The target was a sulfurtransferase TusA family protein from Candidatus Acidulodesulfobacterales.

Target sequence: MDNNRKIDITGMCCSVPIIKISRELKDMQSGDILLALSDKVSMENDIPAFCRQSGNELLGLETSEQDQKLPEGTIAFYIKKG

Starting nanobody, numbered sequentially rather than by an antibody scheme: QVQLQESGGGLVQPGGSLRLSCAASGFTLSRYTMGWFRQAPGKEREFVAASAVLLGTTNYADSVKGRFTISTDNAKNTVYLQMNSLNSGDTAVYYCAARTLFTYGTRVPEGYKYWGQGTQVTVSS

Modelled complex:
Amino acid sequence: MDNNRKIDITGMCCSVPIIKISRELKDMQSGDILLALSDKVSMENDIPAFCRQSGNELLGLETSEQDQKLPEGTIAFYIKKG
Amino acid sequence: QVQLQESGGGLVQPGGSLRLSCAASGFTLSRYTMGWFRQAPGKEREFVAASAVLLGTTNYADSVKGRFTISTDNAKNTVYLQMNSLNSGDTAVYYCAARTLFTYGTRVPEGYKYWGQGTQVTVSS
Repeated sequence: MDNNRKIDITGMCCSVPIIKISRELKDMQSGDILLALSDKVSMENDIPAFCRQSGNELLGLETSEQDQKLPEGTIAFYIKKG
Repeated sequence: QVQLQESGGGLVQPGGSLRLSCAASGFTLSRYTMGWFRQAPGKEREFVAASAVLLGTTNYADSVKGRFTISTDNAKNTVYLQMNSLNSGDTAVYYCAARTLFTYGTRVPEGYKYWGQGTQVTVSS
């Protein structure tokens, strides 16, 4: 899936990934797509919850097993700016 | 190794109910869009229902809407299809399938990468 912007949140802990996602989305136009690259399983809960609470849309995700271009052990989350 | 295994098919009278199960192994169910398709003899495989739990979406074919319910049990890594008010038009082999997790393309069988072997549902008068 194509994206307008990409951020790398691998290695980040606690609330930092969500804060970074939120800040990046504020700097984007409505309808733009953000790719957030994660290596933490907790983001599978946190990112969907953030999208539901913030008016942004989680379009989907891809794992490194589903897309060989992604670094091993990572998950790409695709977020549409609301 | 990814595998999907359906169960719960059988013979049922018109108006009856069945619950199909699809146990997934080799992947985390919540990371995929899970779908149910069916194929009657001599017909093409048709979409029945799909669920993308992380995206909060479900989708039903018009012919089953209101009668069938797709659901998931993440602890058992299993997806279900509750089929109520069955009629002869529901007779088919039902297949569980999995694809990449996205909000679109859930009705198209060509988009699904993993498929089960199928379970027969027969509604006889």

All structures and binding outcomes here were computed, not measured.

## Positions 32, 103 and 104

The first variant put glutamine in place of the binder's Tyr32 (CDR1), and tryptophan in place of Thr103 and valine in place of Tyr104 (both CDR3). Tyr32 had touched and hydrogen-bonded to target Gln66, Thr103 had packed and paired backbones with target Leu59, and Tyr104 had rested on target Met1.

Of the two, the starting design was the better predicted binder and remained the working design. The variant could not be placed reliably on the target, leaving no contacts to explain the decline.

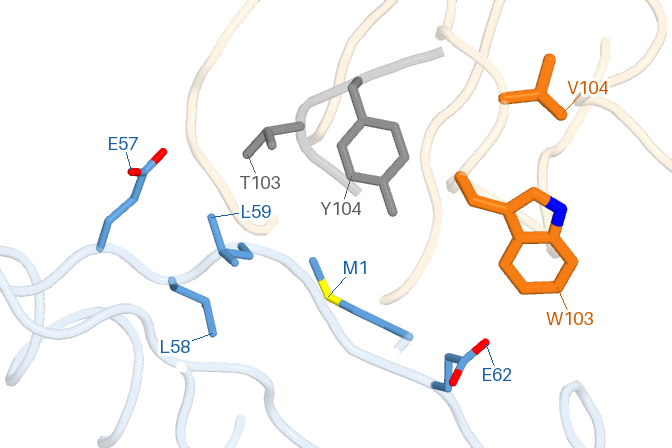
Tryptophan 103 and valine 104, laid onto the earlier design's pose near target Met1 and Leu59, with old side chains gray, new ones orange and target residues blue. Dashes in these pictures mark polar contacts in a single prediction; only those that persist from model to model count as bonds in the text.

## Position 31

Histidine went in place of CDR1's Arg31, which had packed against and formed a salt bridge with Glu44, on a target helix.

Binding was expected to increase, and this became the working design. His31 hydrogen-bonded to Glu44, packed against Glu44 and Thr63, and made a backbone hydrogen bond to Gln66. The compact ring's wider set of partners probably outweighed losing the salt bridge, along with Tyr32's hydrogen bond and Thr100's contact to target Gln66.

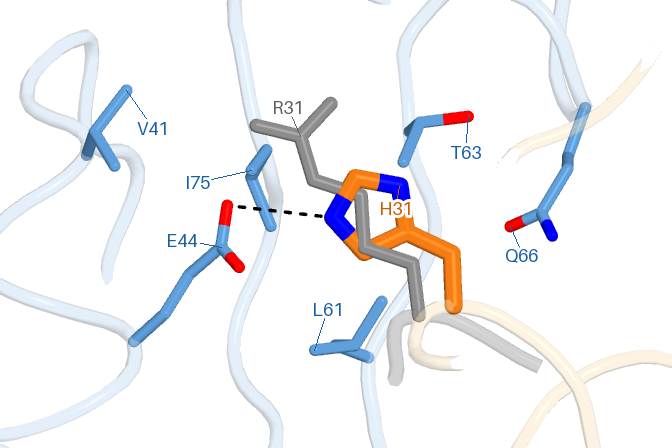
Histidine in place of Arg31, with target Glu44, Thr63 and Gln66.

## Position 54

Isoleucine went in place of CDR2's Leu54, which had lain against target Glu44 and Leu61.

The predicted verdict was favorable, and the change was kept. Ile54 touched the same residues, so the contacts did not explain the gain, though its differently branched shape may have fitted better.

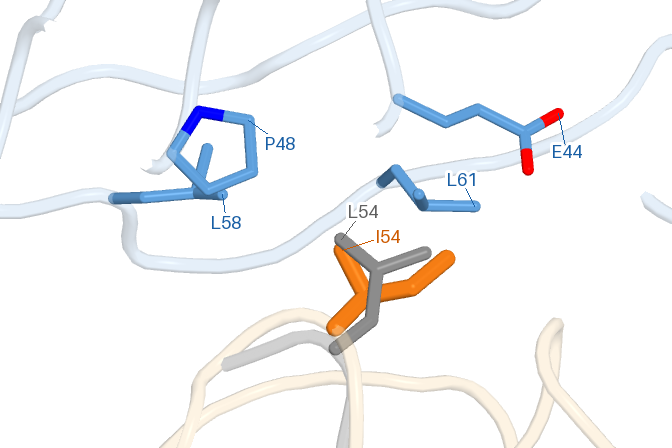
Isoleucine in place of Leu54, with target Glu44 and Leu61.

## Position 30

Arginine went in place of CDR1's Ser30, which had made no consistent contact with the target.

With this change, modelled binding went up, and it was carried forward. Arg30 formed a salt bridge with target Glu44 and a hydrogen bond with Asn45. The long, positive side chain apparently reached partners that serine could not, restoring a charge pair with the helix while His31 stayed in place.

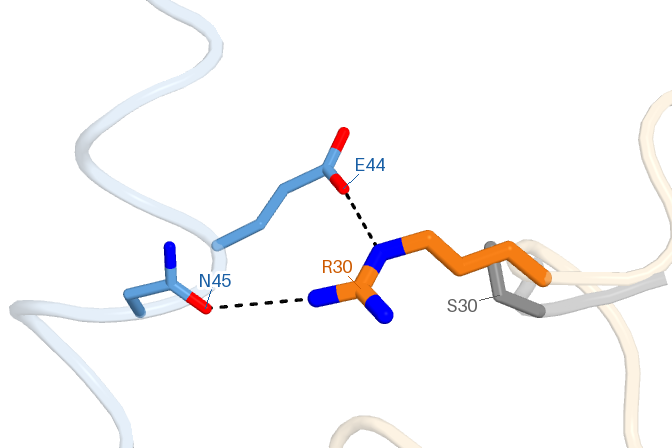
Arginine in place of Ser30, with target Glu44 and Asn45.

## Positions 32, 55 and 102

This variant had leucine in place of Tyr32, methionine in place of CDR2's Leu55 and asparagine in place of CDR3's Phe102. Tyr32 had touched target Gln66, and Leu55 target Leu58. Phe102 had spread across Met1, Tyr78 and the target strand from Leu59 to Glu62.

The working design was by far the better predicted binder. No dependable pose emerged for the variant. Replacing a broad ring with a small polar group was a plausible cause, but the changes could not be separated.

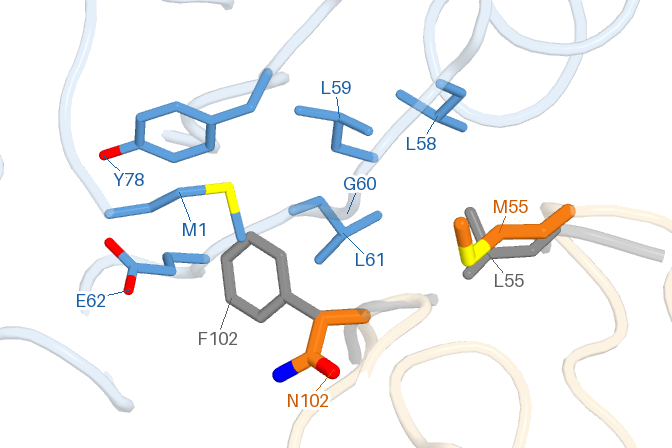
Asparagine 102 and methionine 55, with target Met1, Leu58 to Glu62 and Tyr78.

## Positions 32, 102 and 103

Glycine went in place of Tyr32, serine in place of Phe102 and valine in place of Thr103. The old residues had met target Gln66, the patch around Gly60, and Leu59, respectively.

Binding was expected to decrease, and the variant was set aside. Val103 preserved the backbone bond and packing with Leu59, but Gly32 had no lasting contact, Ser102 only grazed the target, and Tyr104 left Met1. New packing by the binder's Thr100 and Leu101 apparently could not make up for the missing rings.

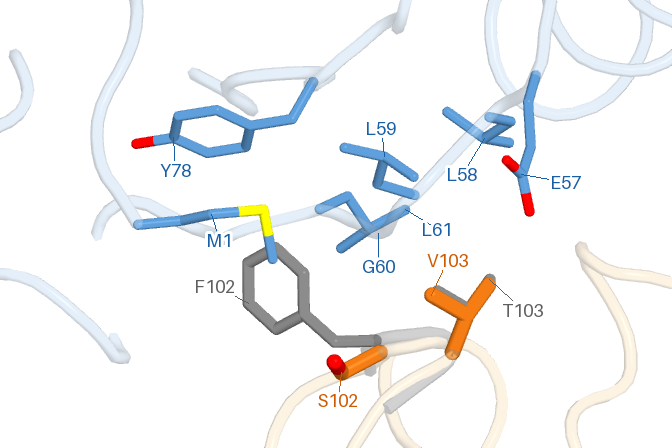
Serine 102 and valine 103, with target Met1, Leu59, Gly60 and Tyr78.

## Position 102

Leucine went in place of Phe102, the ring lying across target Met1, Leu59 to Glu62 and Tyr78.

The predicted verdict was strongly unfavorable, so phenylalanine stayed. Leu102 reached only Gly60. The binder's Leu101 and Thr103 lost their backbone hydrogen bonds to target Leu61 and Leu59, and Tyr104 lost Met1. Hydrophobicity alone was evidently insufficient: a flat ring probably filled the space over the glycine and held CDR3 against the strand.

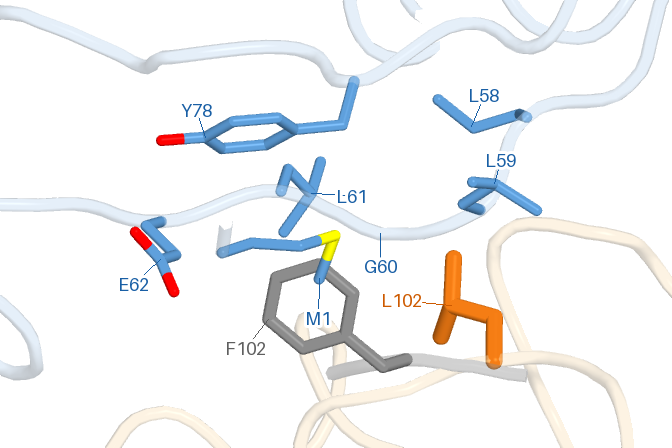
Leucine in place of Phe102, with target Met1, Leu59 to Glu62 and Tyr78.

## Positions 55, 101 and 102

Lysine went in place of Leu55, glycine in place of Leu101 and isoleucine in place of Phe102. Leu55 had touched target Leu58, Leu101 had paired backbones with Leu61, and Phe102 had covered the patch around Gly60.

Modelled binding fell sharply, and the working design stood. The variant had no trustworthy pose. Losing the ring might have sufficed, although a charge beside Leu58 and a more flexible CDR3 could also have contributed.

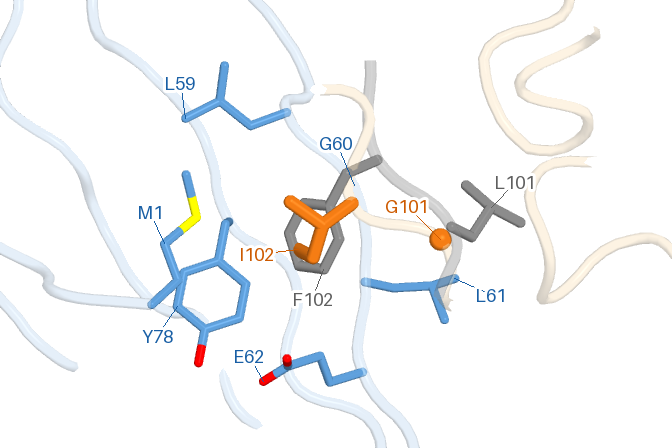
Isoleucine 102 and glycine 101, with target Met1, Leu59 to Glu62 and Tyr78.

## Position 55

Threonine went in place of Leu55, which had packed against Leu58 on the target strand.

Of the two, the working design was predicted to bind much better. Thr55 still touched Leu58, but Leu101 lost its backbone bond to target Leu61. The binder's His31 traded Thr63 and Gln66 for Leu61, and its Thr28 gained hydrogen bonds to Glu65. A hydroxyl beside a greasy patch may have shifted the whole binder.

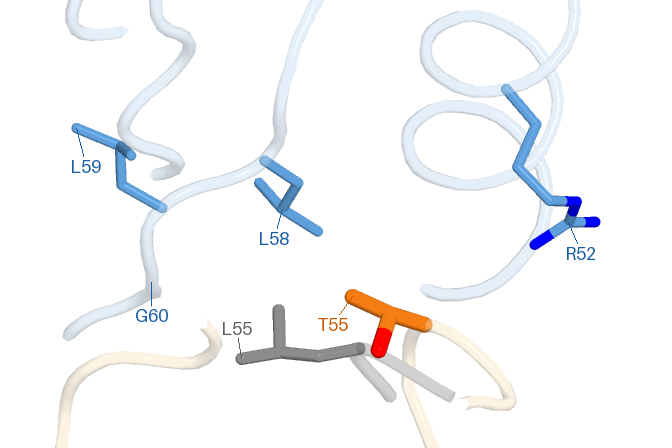
Threonine in place of Leu55, with target Leu58, Leu59 and Gly60.

## Positions 100, 101 and 103

In CDR3, valine went in place of Thr100, glutamine in place of Leu101 and isoleucine in place of Thr103. Thr100 had only brushed target Glu62, Leu101 had paired backbones with Leu61, and Thr103 had paired and packed with Leu59.

Binding was expected to increase greatly, and all three changes entered the working design. Both backbone bonds survived, Gln101 added packing against Leu61, and Ile103 lay against Leu59. Val100 touched the target only lightly, while His31 gained target Ile75. Closer packing along the strand was a likely reason, though no single change could be credited.

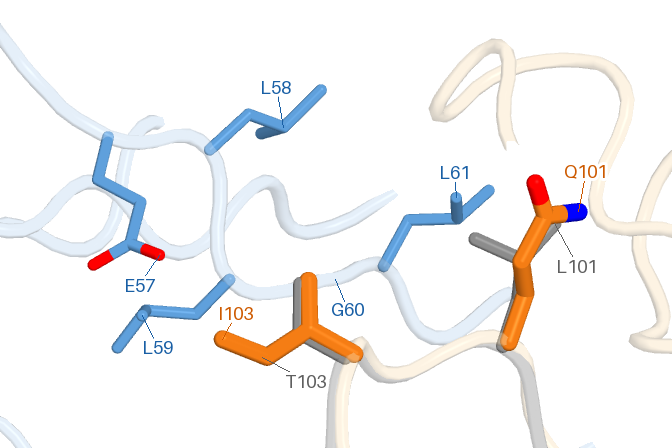
Isoleucine 103 and glutamine 101, with target Glu57 to Leu61.

## Positions 32, 54 and 101

Alanine went in place of Tyr32, valine in place of Ile54 and leucine in place of Gln101. Tyr32 had touched target Gln66, Ile54 had touched Glu44 and Leu61, and Gln101 had packed and paired with Leu61.

The predicted verdict was heavily unfavorable, and none of the changes was kept. With no reliable pose, the cause remained uncertain, though the smaller side chains at 32 and 54 may have left gaps.

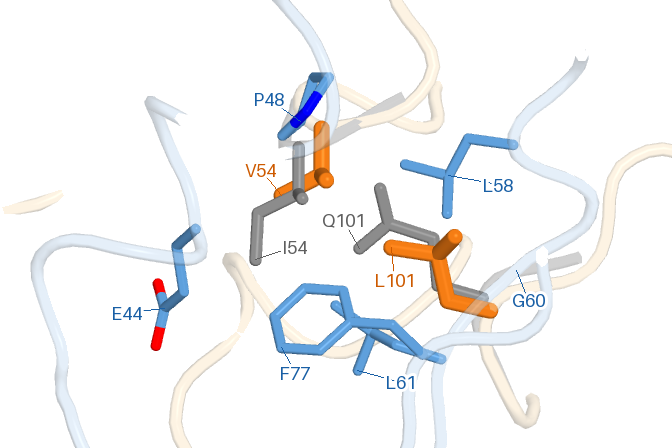
Leucine 101 and valine 54, with target Glu44, Gly60 and Leu61.

## Position 32

Arginine went in place of Tyr32, whose ring had rested against Gln66 in a target loop.

Modelled binding dropped steeply, so tyrosine stayed. The complex could not be modelled with confidence, despite the target's nearby Glu65 offering an opposite charge. The ring may have supported the binder's own loops as well as touching the target, a job poorly suited to a flexible, charged chain.

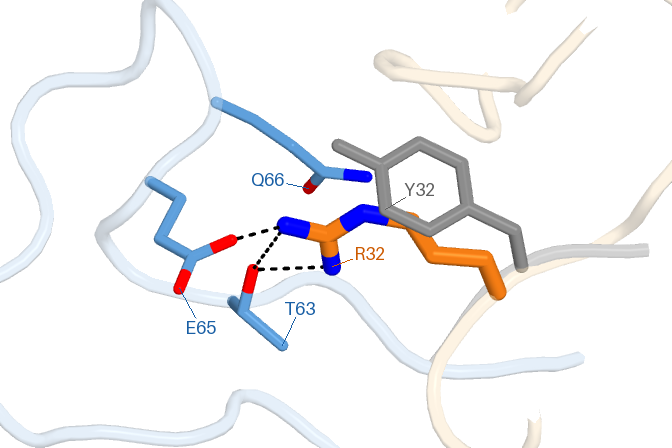
Arginine in place of Tyr32, with target Thr63, Glu65 and Gln66.

## Position 101

Isoleucine went in place of Gln101, which had packed and paired backbones with target Leu61.

The working design was the better predicted binder and was retained. Ile101 kept both interactions and Val100 gained target Gln66, but Phe102 lost its packing on Gly60, Leu61 and Glu62. Branching next to the backbone may have nudged the neighboring ring out of place.

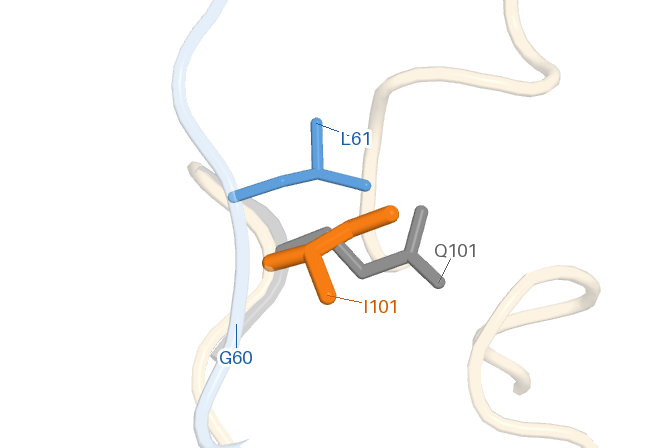
Isoleucine in place of Gln101, with target Gly60 and Leu61.

## Position 55 with valine

Valine went in place of Leu55, the binder's contact with target Leu58.

Binding was expected to stay about level, and leucine was retained. Val55 touched Leu58 and Gly60, while Phe102 lost Leu61. Valine and threonine are nearly the same shape, so their different outcomes suggested that nonpolar character mattered more than length here.

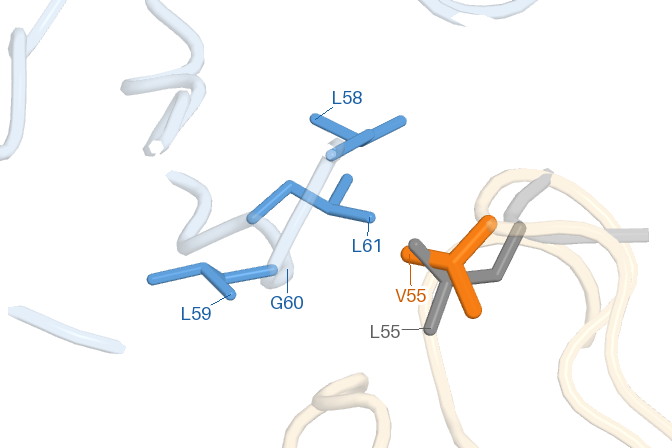
Valine in place of Leu55, with target Leu58 and Gly60.

## Position 103

Valine went in place of Ile103, which had packed and paired backbones with target Leu59.

The predicted verdict was neutral, and isoleucine stayed. Val103 kept both interactions, suggesting that isoleucine's extra carbon added little. Both side chains branch next to the backbone, which generally suits an extended strand.

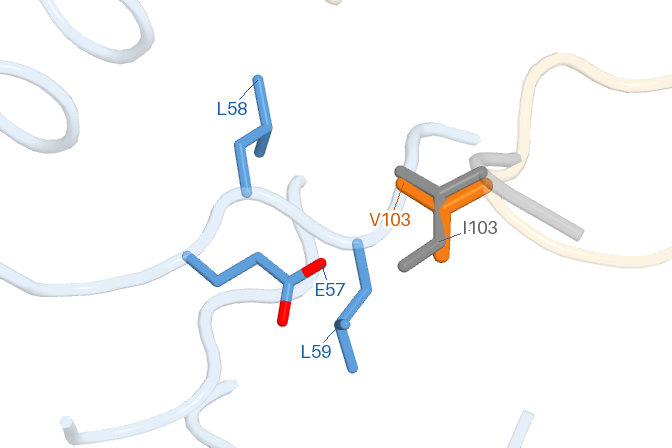
Valine in place of Ile103, with target Glu57, Leu58 and Leu59.

## Position 32 with phenylalanine

Phenylalanine went in place of Tyr32, which had lain against target Gln66.

Modelled binding stayed about the same, and the working design was unchanged. Phe32 packed against Glu65 and Gln66. The binder's Thr28 gained hydrogen bonds to Glu65, and His31 picked up Leu61 as Phe102 lost it. Set beside the arginine result, this suggested that the ring mattered and its hydroxyl was dispensable.

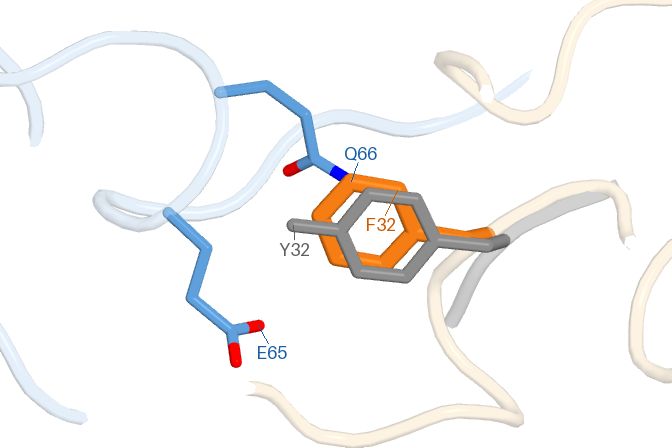
Phenylalanine in place of Tyr32, with target Glu65 and Gln66.

## What the predictions favored

The best design carried Arg30, His31, Ile54, Val100, Gln101 and Ile103. It had a confidently modelled interface and was predicted to bind far better than the starting nanobody.

Final sequence: QVQLQESGGGLVQPGGSLRLSCAASGFTLRHYTMGWFRQAPGKEREFVAASAVILGTTNYADSVKGRFTISTDNAKNTVYLQMNSLNSGDTAVYYCAARVQFIYGTRVPEGYKYWGQGTQVTVSS

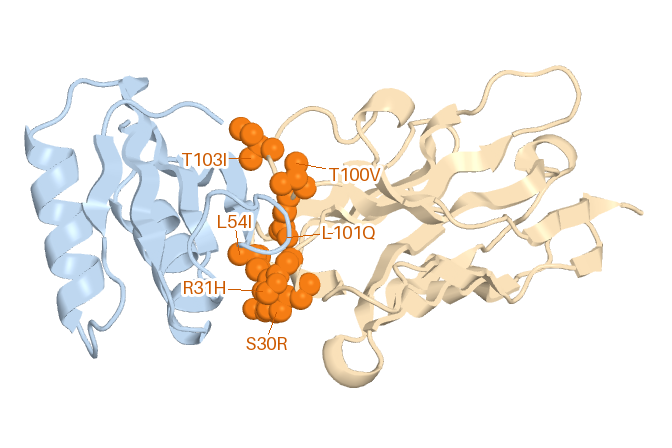
The final complex, with the target pale blue, the binder pale orange and side chains that differ from the start as orange spheres.

The predictions favored a CDR3 paired with the target strand, through backbone bonds from binder positions 101 and 103 to Leu61 and Leu59. Between them, phenylalanine at 102 covered Gly60 and reached Met1 and Tyr78. Glutamine did better than isoleucine at 101, while isoleucine or valine served at 103. Tyr104 also touched Met1 but was never changed alone.

In CDR1, they favored arginine at 30 for target Glu44 and Asn45, histidine at 31 between Glu44 and Thr63, and an aromatic ring at 32 against Gln66. In CDR2, they favored nonpolar side chains: isoleucine at 54 against Glu44 and Leu61, and leucine or valine at 55 against Leu58.

They argued against giving up the ring at 102 or 32, putting a polar residue such as threonine at 55, and making changes that loosened CDR3's backbone pairing with the target strand.